# Fitting an antibody to a GIY-YIG domain

An antibody that meets a mixed protein surface has to cover greasy side chains while leaving partners, or water, for the charges and backbone groups among them. The target here, a GIY-YIG domain-containing protein from Hyphomonadaceae (possibly just one domain of it), posed that problem with hydrophobic strands and helices bordered by charged loops. All structures and binding outcomes below came from computation, and none was measured.

Target sequence: MRDAGPAIWIYMLRCSNGAYYTGTYRGADVTVRVYEHNTRKFADSYTGRYLPVELAWCAASESIIDAVAFERQIKGWSRAKKDALIRGDYDALPALSRNRQQRNTSS

Starting antibody: VH: QVQLQESGPGLVKPSETLSLTCTVSGYSITRFFDWNWIRQPFGKGLEWMGYISSRGGTYFNPSLKNRVTISRDTSKNQFSLKLSSVTAADTAVYYCARTDSMFALGYWGQGTTVTVSS VL: DIQMTQSPSSLSASVGDRVTITCRASQDISKFLNWYQQKPGKAPKLLIYYASRLQSGVPSRFSGSGSGTDYTFTISSLQPEDIATYFCQQGYTYPSTFGGGTKLEIK

This is the structural model for those sequences.
Amino acid sequence: MRDAGPAIWIYMLRCSNGAYYTGTYRGADVTVRVYEHNTRKFADSYTGRYLPVELAWCAASESIIDAVAFERQIKGWSRAKKDALIRGDYDALPALSRNRQQRNTSS
Amino acid sequence: QVQLQESGPGLVKPSETLSLTCTVSGYSITRFFDWNWIRQPFGKGLEWMGYISSRGGTYFNPSLKNRVTISRDTSKNQFSLKLSSVTAADTAVYYCARTDSMFALGYWGQGTTVTVSS
Amino acid sequence: DIQMTQSPSSLSASVGDRVTITCRASQDISKFLNWYQQKPGKAPKLLIYYASRLQSGVPSRFSGSGSGTDYTFTISSLQPEDIATYFCQQGYTYPSTFGGGTKLEIK
């Protein structure tokens, strides 16, 4: 997303051990963040122990507050839910379905 | 199930404004994903026209020279397209679609044909 | 704007044939390349996203590959119901742009 899209990304990486890492990124191009992980800019993070990483999923938001909230939800999801997100199987995802909470939908 | 459905007049006179509405069920347009308009002139390829985000921000294809407006009615879970100053070149099938994973367009409406003719 | 050059513009093949369609982007799009099937009178249907990932519910005979500027879509064994026009789309930068399409017919 460059030049006109939202500047805030939510992303998920697949690490070399198969684990998922979730983060947010402010910038024009989320692939810059993937490069930063792979060149050990974040050597002390979980990803630094299990390189290389690859982009598993991403989305963009206009709101840092919304992006952080959604990233926290994804981080707490089971492996099966994260796999469903990556596949685009949103019917399997309670935060993106209509009926689990006090509201019509939850993220 | 997320479902999208376009509605609006099928015939528009030259120089007037084309106006279409997409009704979304099964997902709130204010939650997370972006909501797009795409068109396909007869015998031609697909052209992305613009989006409205979950927070109401918009971006439009510069090729449409500021003739496009996209808006929403969150109480009806609808978003709408206006295309001003239409000509015969704007005759097309118009689709609404949701931006999904990796900026793919995962959910599409059935499409609605708009003919620009006197 | 990123130009998407899709080839061939049409092709004819027999049931059971392997079919290959290519898209070339005018610049590196970092695998943000999606493939759609459009049957006459119908909306496009997403088949492949992020160059190689199969959308939920899509038969495994469909596949995609590529990186950088060059991307390939393959049907491993053509079926009668695969008669359609196929489009690529880059989701890397706005405005999002589509290839010109490939009309696929059965001999």

Numbering runs sequentially along each chain, not by an antibody scheme. Antibody positions are marked VH or VL. Each mutant was made from, and compared with, the incumbent, meaning the best design up to that point.

## The strand face and its flanks

The first mutant combined VH Met102 to Pro with VL Thr93 to Ser, and computed binding went down sharply. In CDR-H3, the methionine had lain against target strand residues Leu55, Trp57 and Cys58, whereas the threonine had no steady contact. The mutant could not be placed reliably on the target. Proline's short, rigid ring is the likelier cause, although neither replacement was tested alone.

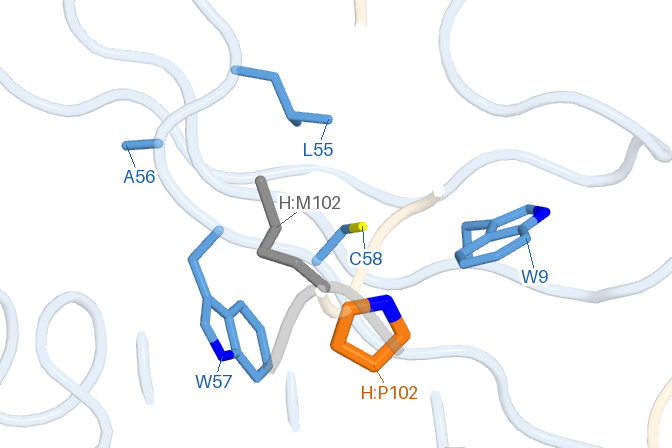
VH Met102 to Pro beside target Trp9 and Leu55 to Cys58, with the old side chain gray, the new one orange and target residues blue. Only one of the repeated predictions is pictured each time, with dashes for its possible hydrogen bonds; the text counts only contacts that most of the models share.

VH Phe103 to Trp came out far behind in the prediction. This CDR-H3 phenylalanine had nestled against target Met1, Trp9 and Ala60. With tryptophan no dependable binding arrangement emerged, perhaps because the larger ring did not fit.

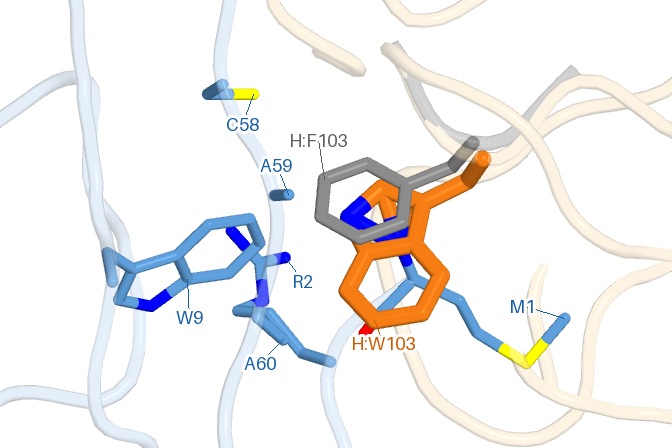
VH Phe103 to Trp, shown with target Met1, Trp9 and Ala60.

With VH Phe33 to Val, computed binding went up, and this mutant became the incumbent. Both side chains at this CDR-H1 position touched target Tyr90, but the antibody shifted. VH Ser101 gained a hydrogen bond to the backbone of target Ile86, while VH Met102 lost contact with Cys58. The smaller residue may have let the loops settle differently.

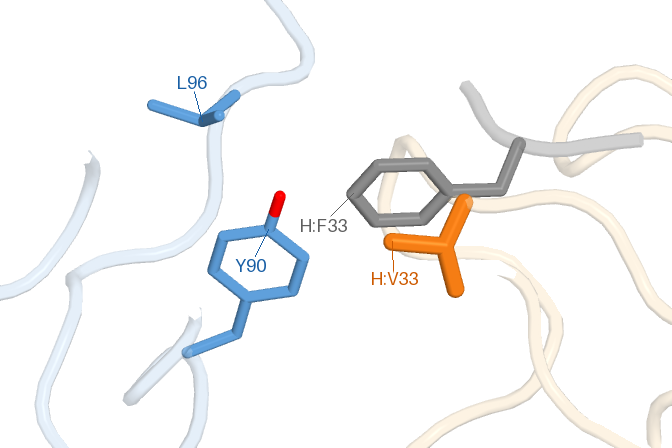
VH Phe33 to Val near target Tyr90 and Leu96.

VL Phe32 to Met sent computed binding steeply down. The CDR-L1 ring had covered target Leu55 and Cys58, and without it the model found no convincing complex. Methionine is also hydrophobic, so the ring's flat, rigid shape probably mattered.

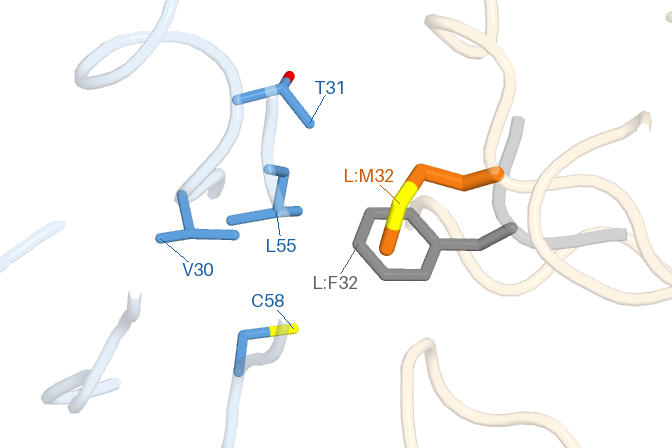
VL Phe32 to Met beside target Leu55 and Cys58.

VH Ser53 to Tyr also fell far behind in the prediction. The CDR-H2 serine had hydrogen-bonded to target Glu62, while the mutant's position on the target was uncertain. Tyrosine keeps a hydroxyl but holds it much farther out, on a ring that may have crowded this spot.

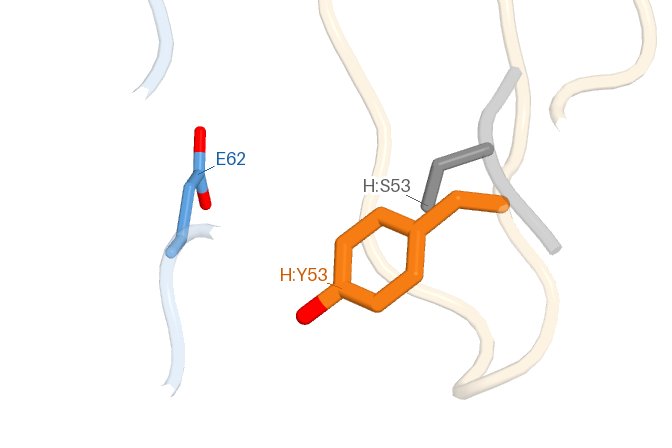
VH Ser53 to Tyr next to target Glu62.

## CDR-H3 and the neighbouring VL loops

VH Ser101 to Gly together with VH Met102 to Phe came out ahead in the prediction, and both were carried forward. The glycine gave up the serine's bond to target Ile86 and only grazed the surface. The phenylalanine kept methionine's contacts with target Leu55, Ala56 and Trp57, added Cys58, and formed a backbone-to-backbone hydrogen bond with that cysteine. Elsewhere, VH Phe32 reached target Ile10 and Ser61, and VL Ser30 bonded to Asp29, though VH Phe103 left Cys58. A broad ring beside a flexible glycine plausibly suited the strand, but the credit belongs to the pair.

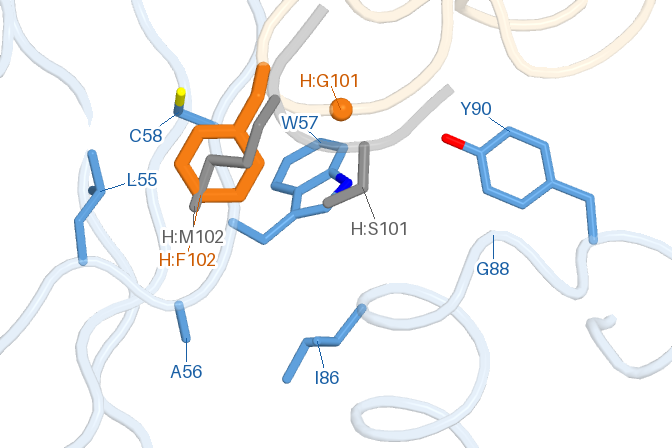
VH Met102 to Phe and VH Ser101 to Gly, with target Leu55 to Cys58, Ile86 and Tyr90.

For VL Tyr50 to Arg, computed binding went down a long way. The CDR-L2 tyrosine had rested on target Leu55, and the mutant yielded no trustworthy model of the complex. A flexible, charged side chain was presumably a poor cover for leucine.

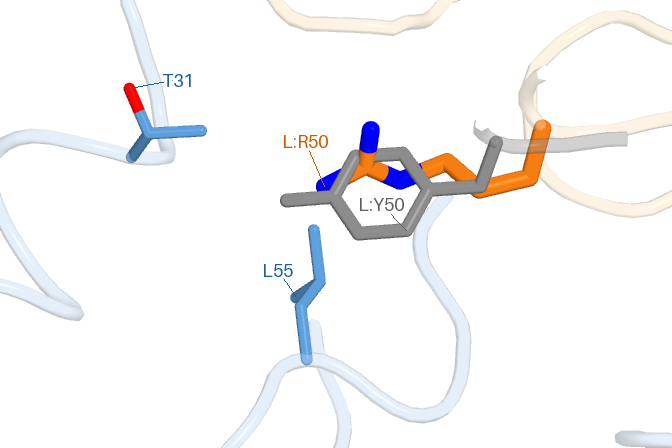
VL Tyr50 to Arg near target Thr31 and Leu55.

VL Phe32 to Glu finished far behind in the prediction. In this incumbent the ring touched target Trp9, Thr31 and Cys58, and its removal again left the binding arrangement unresolved. Burying a carboxylate would be costly, but the methionine result suggests that losing the ring was damaging enough.

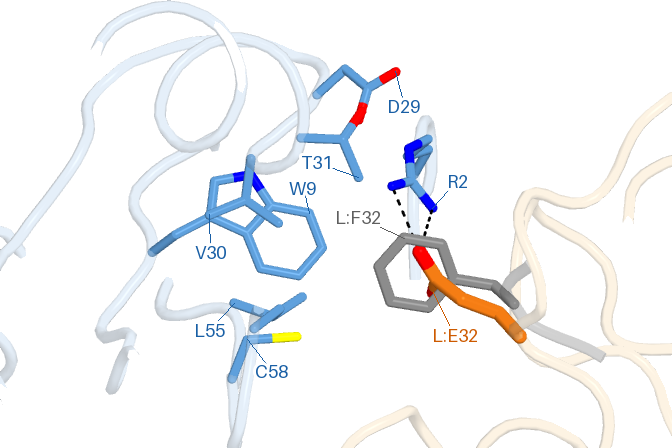
VL Phe32 to Glu among target Trp9, Thr31 and Cys58.

Pairing VH Phe102 to Ser with VL Ser30 to Asn brought a large drop in computed binding. The phenylalanine had spanned target Leu55 to Cys58, and the VL serine had bonded to Asp29. No reliable complex remained. Serine is too small to cover that stretch of strand, although the asparagine may have contributed to the loss.

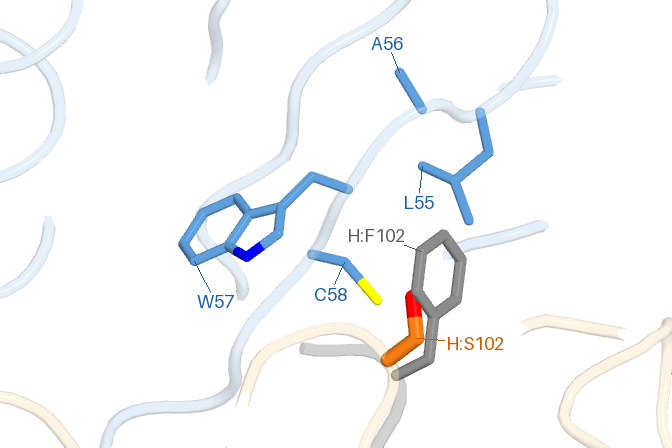
VH Phe102 to Ser against target Leu55 to Cys58.

## The rim of the interface

VH Tyr59 to Asn left computed binding about level, so the incumbent stayed. This CDR-H2 position traded ring packing on target Asp3 for a hydrogen bond to it. The two interactions were apparently of similar worth.

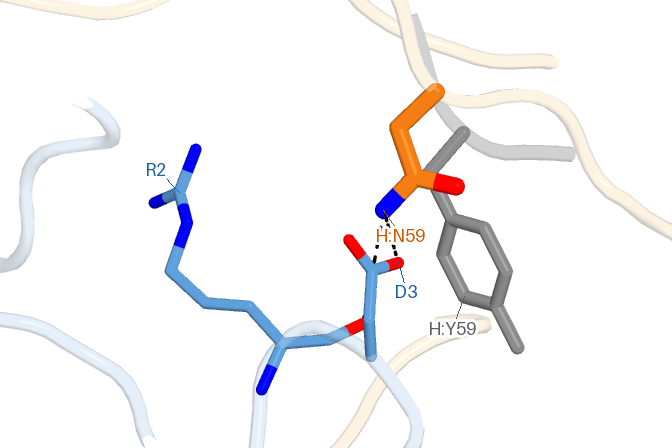
VH Tyr59 to Asn near target Arg2 and Asp3.

VL Tyr92 to Trp came out behind in the prediction. The CDR-L3 tyrosine had both packed against target Asp29 and hydrogen-bonded to it, whereas tryptophan only packed, against Asp29 and Arg2. VL Ser30 also lost its bond to Asp29. A new bond from VL Tyr49 to the target Ile86 backbone seemingly did not make up for depriving the carboxylate of those partners.

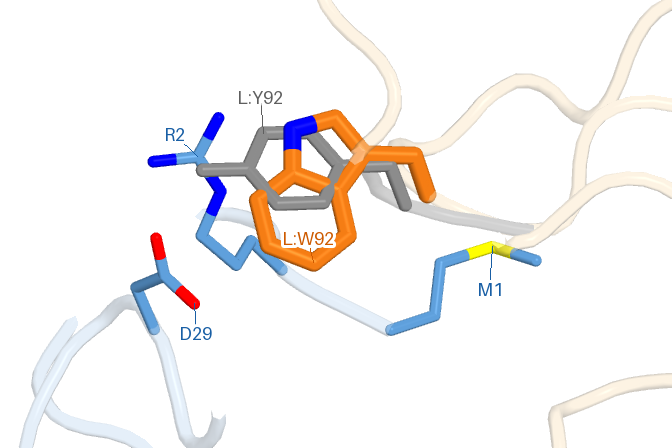
VL Tyr92 to Trp, shown with target Met1, Arg2 and Asp29.

Computed binding went down with VH Ser53 to Val. Valine touched target Glu62 but could not hydrogen-bond to it. The antibody shifted, bringing VL Phe32 to target Val30 but pulling VH Phe32 off Ile10 and Ser61, and VH Phe103 off Met1. Taken with the tyrosine mutant, this suggests a need for a side chain both small and polar.

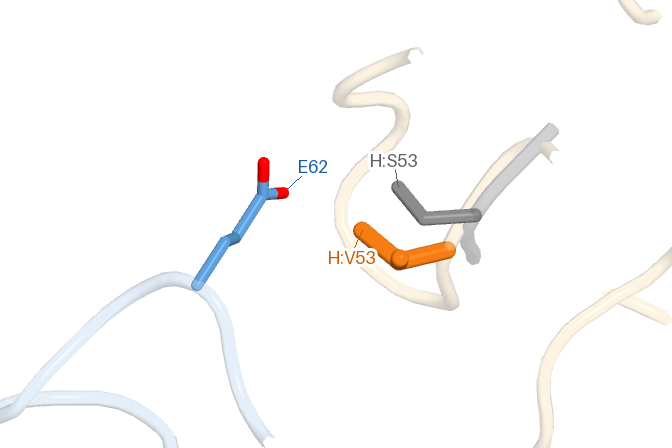
VH Ser53 to Val next to target Glu62.

VH Arg31 to Ile was roughly tied with the incumbent in the prediction and was not kept. The CDR-H1 arginine had leaned on target Ala95, while isoleucine lay against Leu96 and Ser97. The positive charge appeared dispensable in this setting.

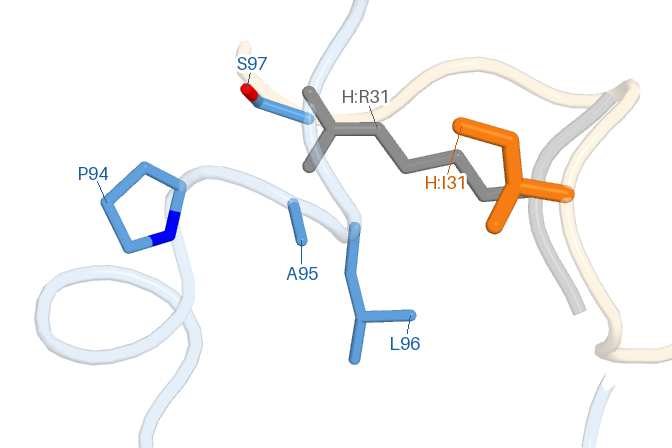
VH Arg31 to Ile along target Pro94 to Ser97.

After VL Tyr94 to Phe, computed binding went down. The CDR-L3 ring kept target Met1 but lost Arg2. VH Phe103 left target Ala59, VL Phe32 left Trp9, and VL Ser30 lost its bond to Asp29. In exchange, VH Phe32 reached target Trp57 and VL Tyr49 bonded to the Ile86 backbone. The deleted hydroxyl had shown no hydrogen bond to the target, so the contacts do not fully explain this result.

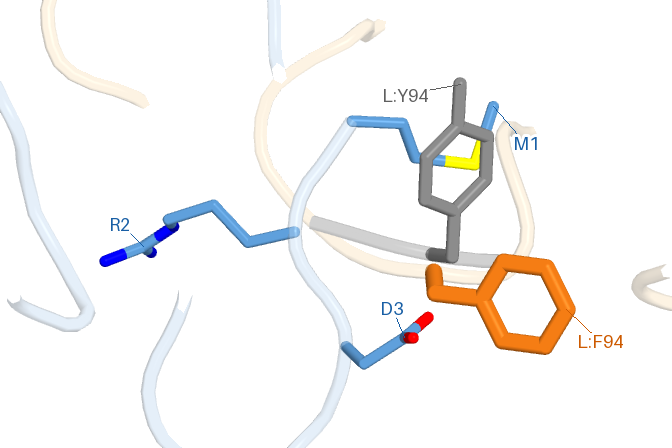
VL Tyr94 to Phe beside target Met1, Arg2 and Asp3.

## The helical surface around target Tyr90

VH Val33 to Phe, a return to the starting residue, came out ahead in the prediction and was retained. Valine had touched target Tyr90, but the ring now lay on Leu96. Around Tyr90, VH Asp100 and VH Tyr107 gained packing and VH Gly101 a backbone hydrogen bond, while VH Tyr27 and VH Arg98 withdrew. VH Arg55 also lost packing on target Asp66. Opposite replacements had thus each helped, probably because CDR-H3 had changed in between.

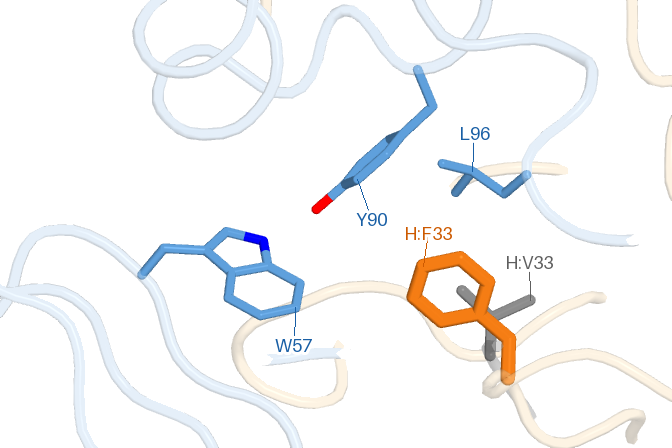
VH Val33 to Phe among target Trp57, Tyr90 and Leu96.

With VH Asp100 to Asn, computed binding went up and the mutant took over as incumbent. Both CDR-H3 side chains packed against target Tyr90, where a neutral amide may be cheaper to shield from water than a carboxylate. New hydrogen bonds joined the VH Ser28 backbone to target Asn99, VH Arg31 to the Arg98 backbone, and VL Tyr49 to the Gly88 backbone. VH Tyr107 lost packing on target Asp91.

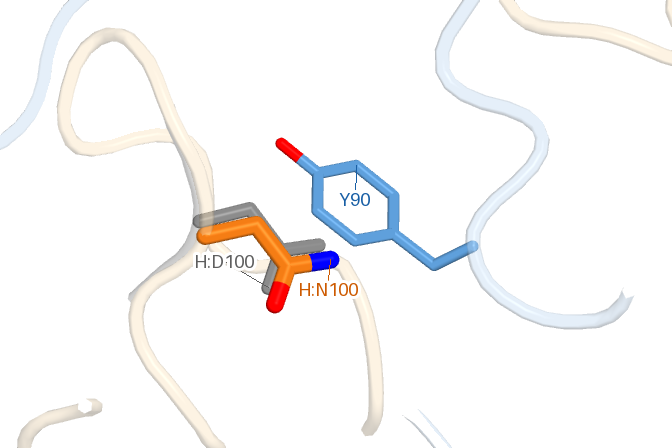
VH Asp100 to Asn against target Tyr90.

## What this target wants

That mutant was the best overall, far ahead of the start in the prediction and with a confidently modelled interface. It differed from the start by VH Asp100 to Asn, VH Ser101 to Gly and VH Met102 to Phe.

Final antibody: VH: QVQLQESGPGLVKPSETLSLTCTVSGYSITRFFDWNWIRQPFGKGLEWMGYISSRGGTYFNPSLKNRVTISRDTSKNQFSLKLSSVTAADTAVYYCARTNGFFALGYWGQGTTVTVSS VL: DIQMTQSPSSLSASVGDRVTITCRASQDISKFLNWYQQKPGKAPKLLIYYASRLQSGVPSRFSGSGSGTDYTFTISSLQPEDIATYFCQQGYTYPSTFGGGTKLEIK

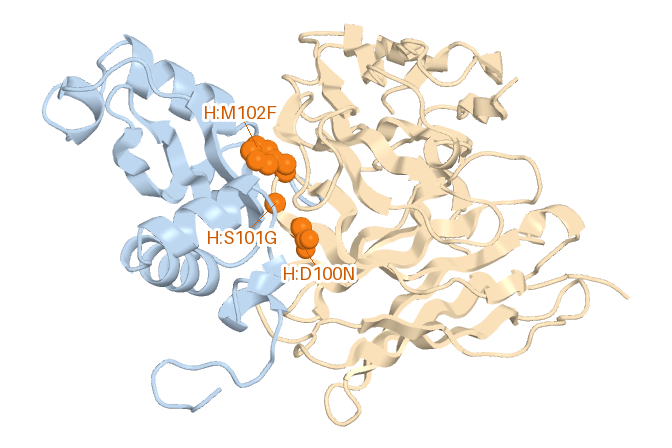
The whole final complex, with the target pale blue, the antibody pale orange and side chains that differ from the start as orange spheres.

The predictions favored aromatic cover for the target's strands: VH Phe102 along Leu55 to Cys58, VH Phe103 on Trp9 and Ala60, VL Phe32 on Cys58, and VL Tyr50 on Leu55. Near target Tyr90 they favored neutral VH Asn100 and VH Gly101, the latter tested only alongside VH Phe102. With that glycine and phenylalanine in place, they preferred VH Phe33, resting on target Leu96.

At the rim they favored hydroxyls, with small VH Ser53 for target Glu62, VL Tyr92 for Asp29, and VL Tyr94 by Met1 and Arg2. VH positions 31 and 59 each tolerated a quite different residue. The predictions argued against enlarging VH Ser53 or VH Phe103, against replacing the strand-facing VL rings with flexible or charged side chains, and, less certainly, against proline or serine at VH position 102.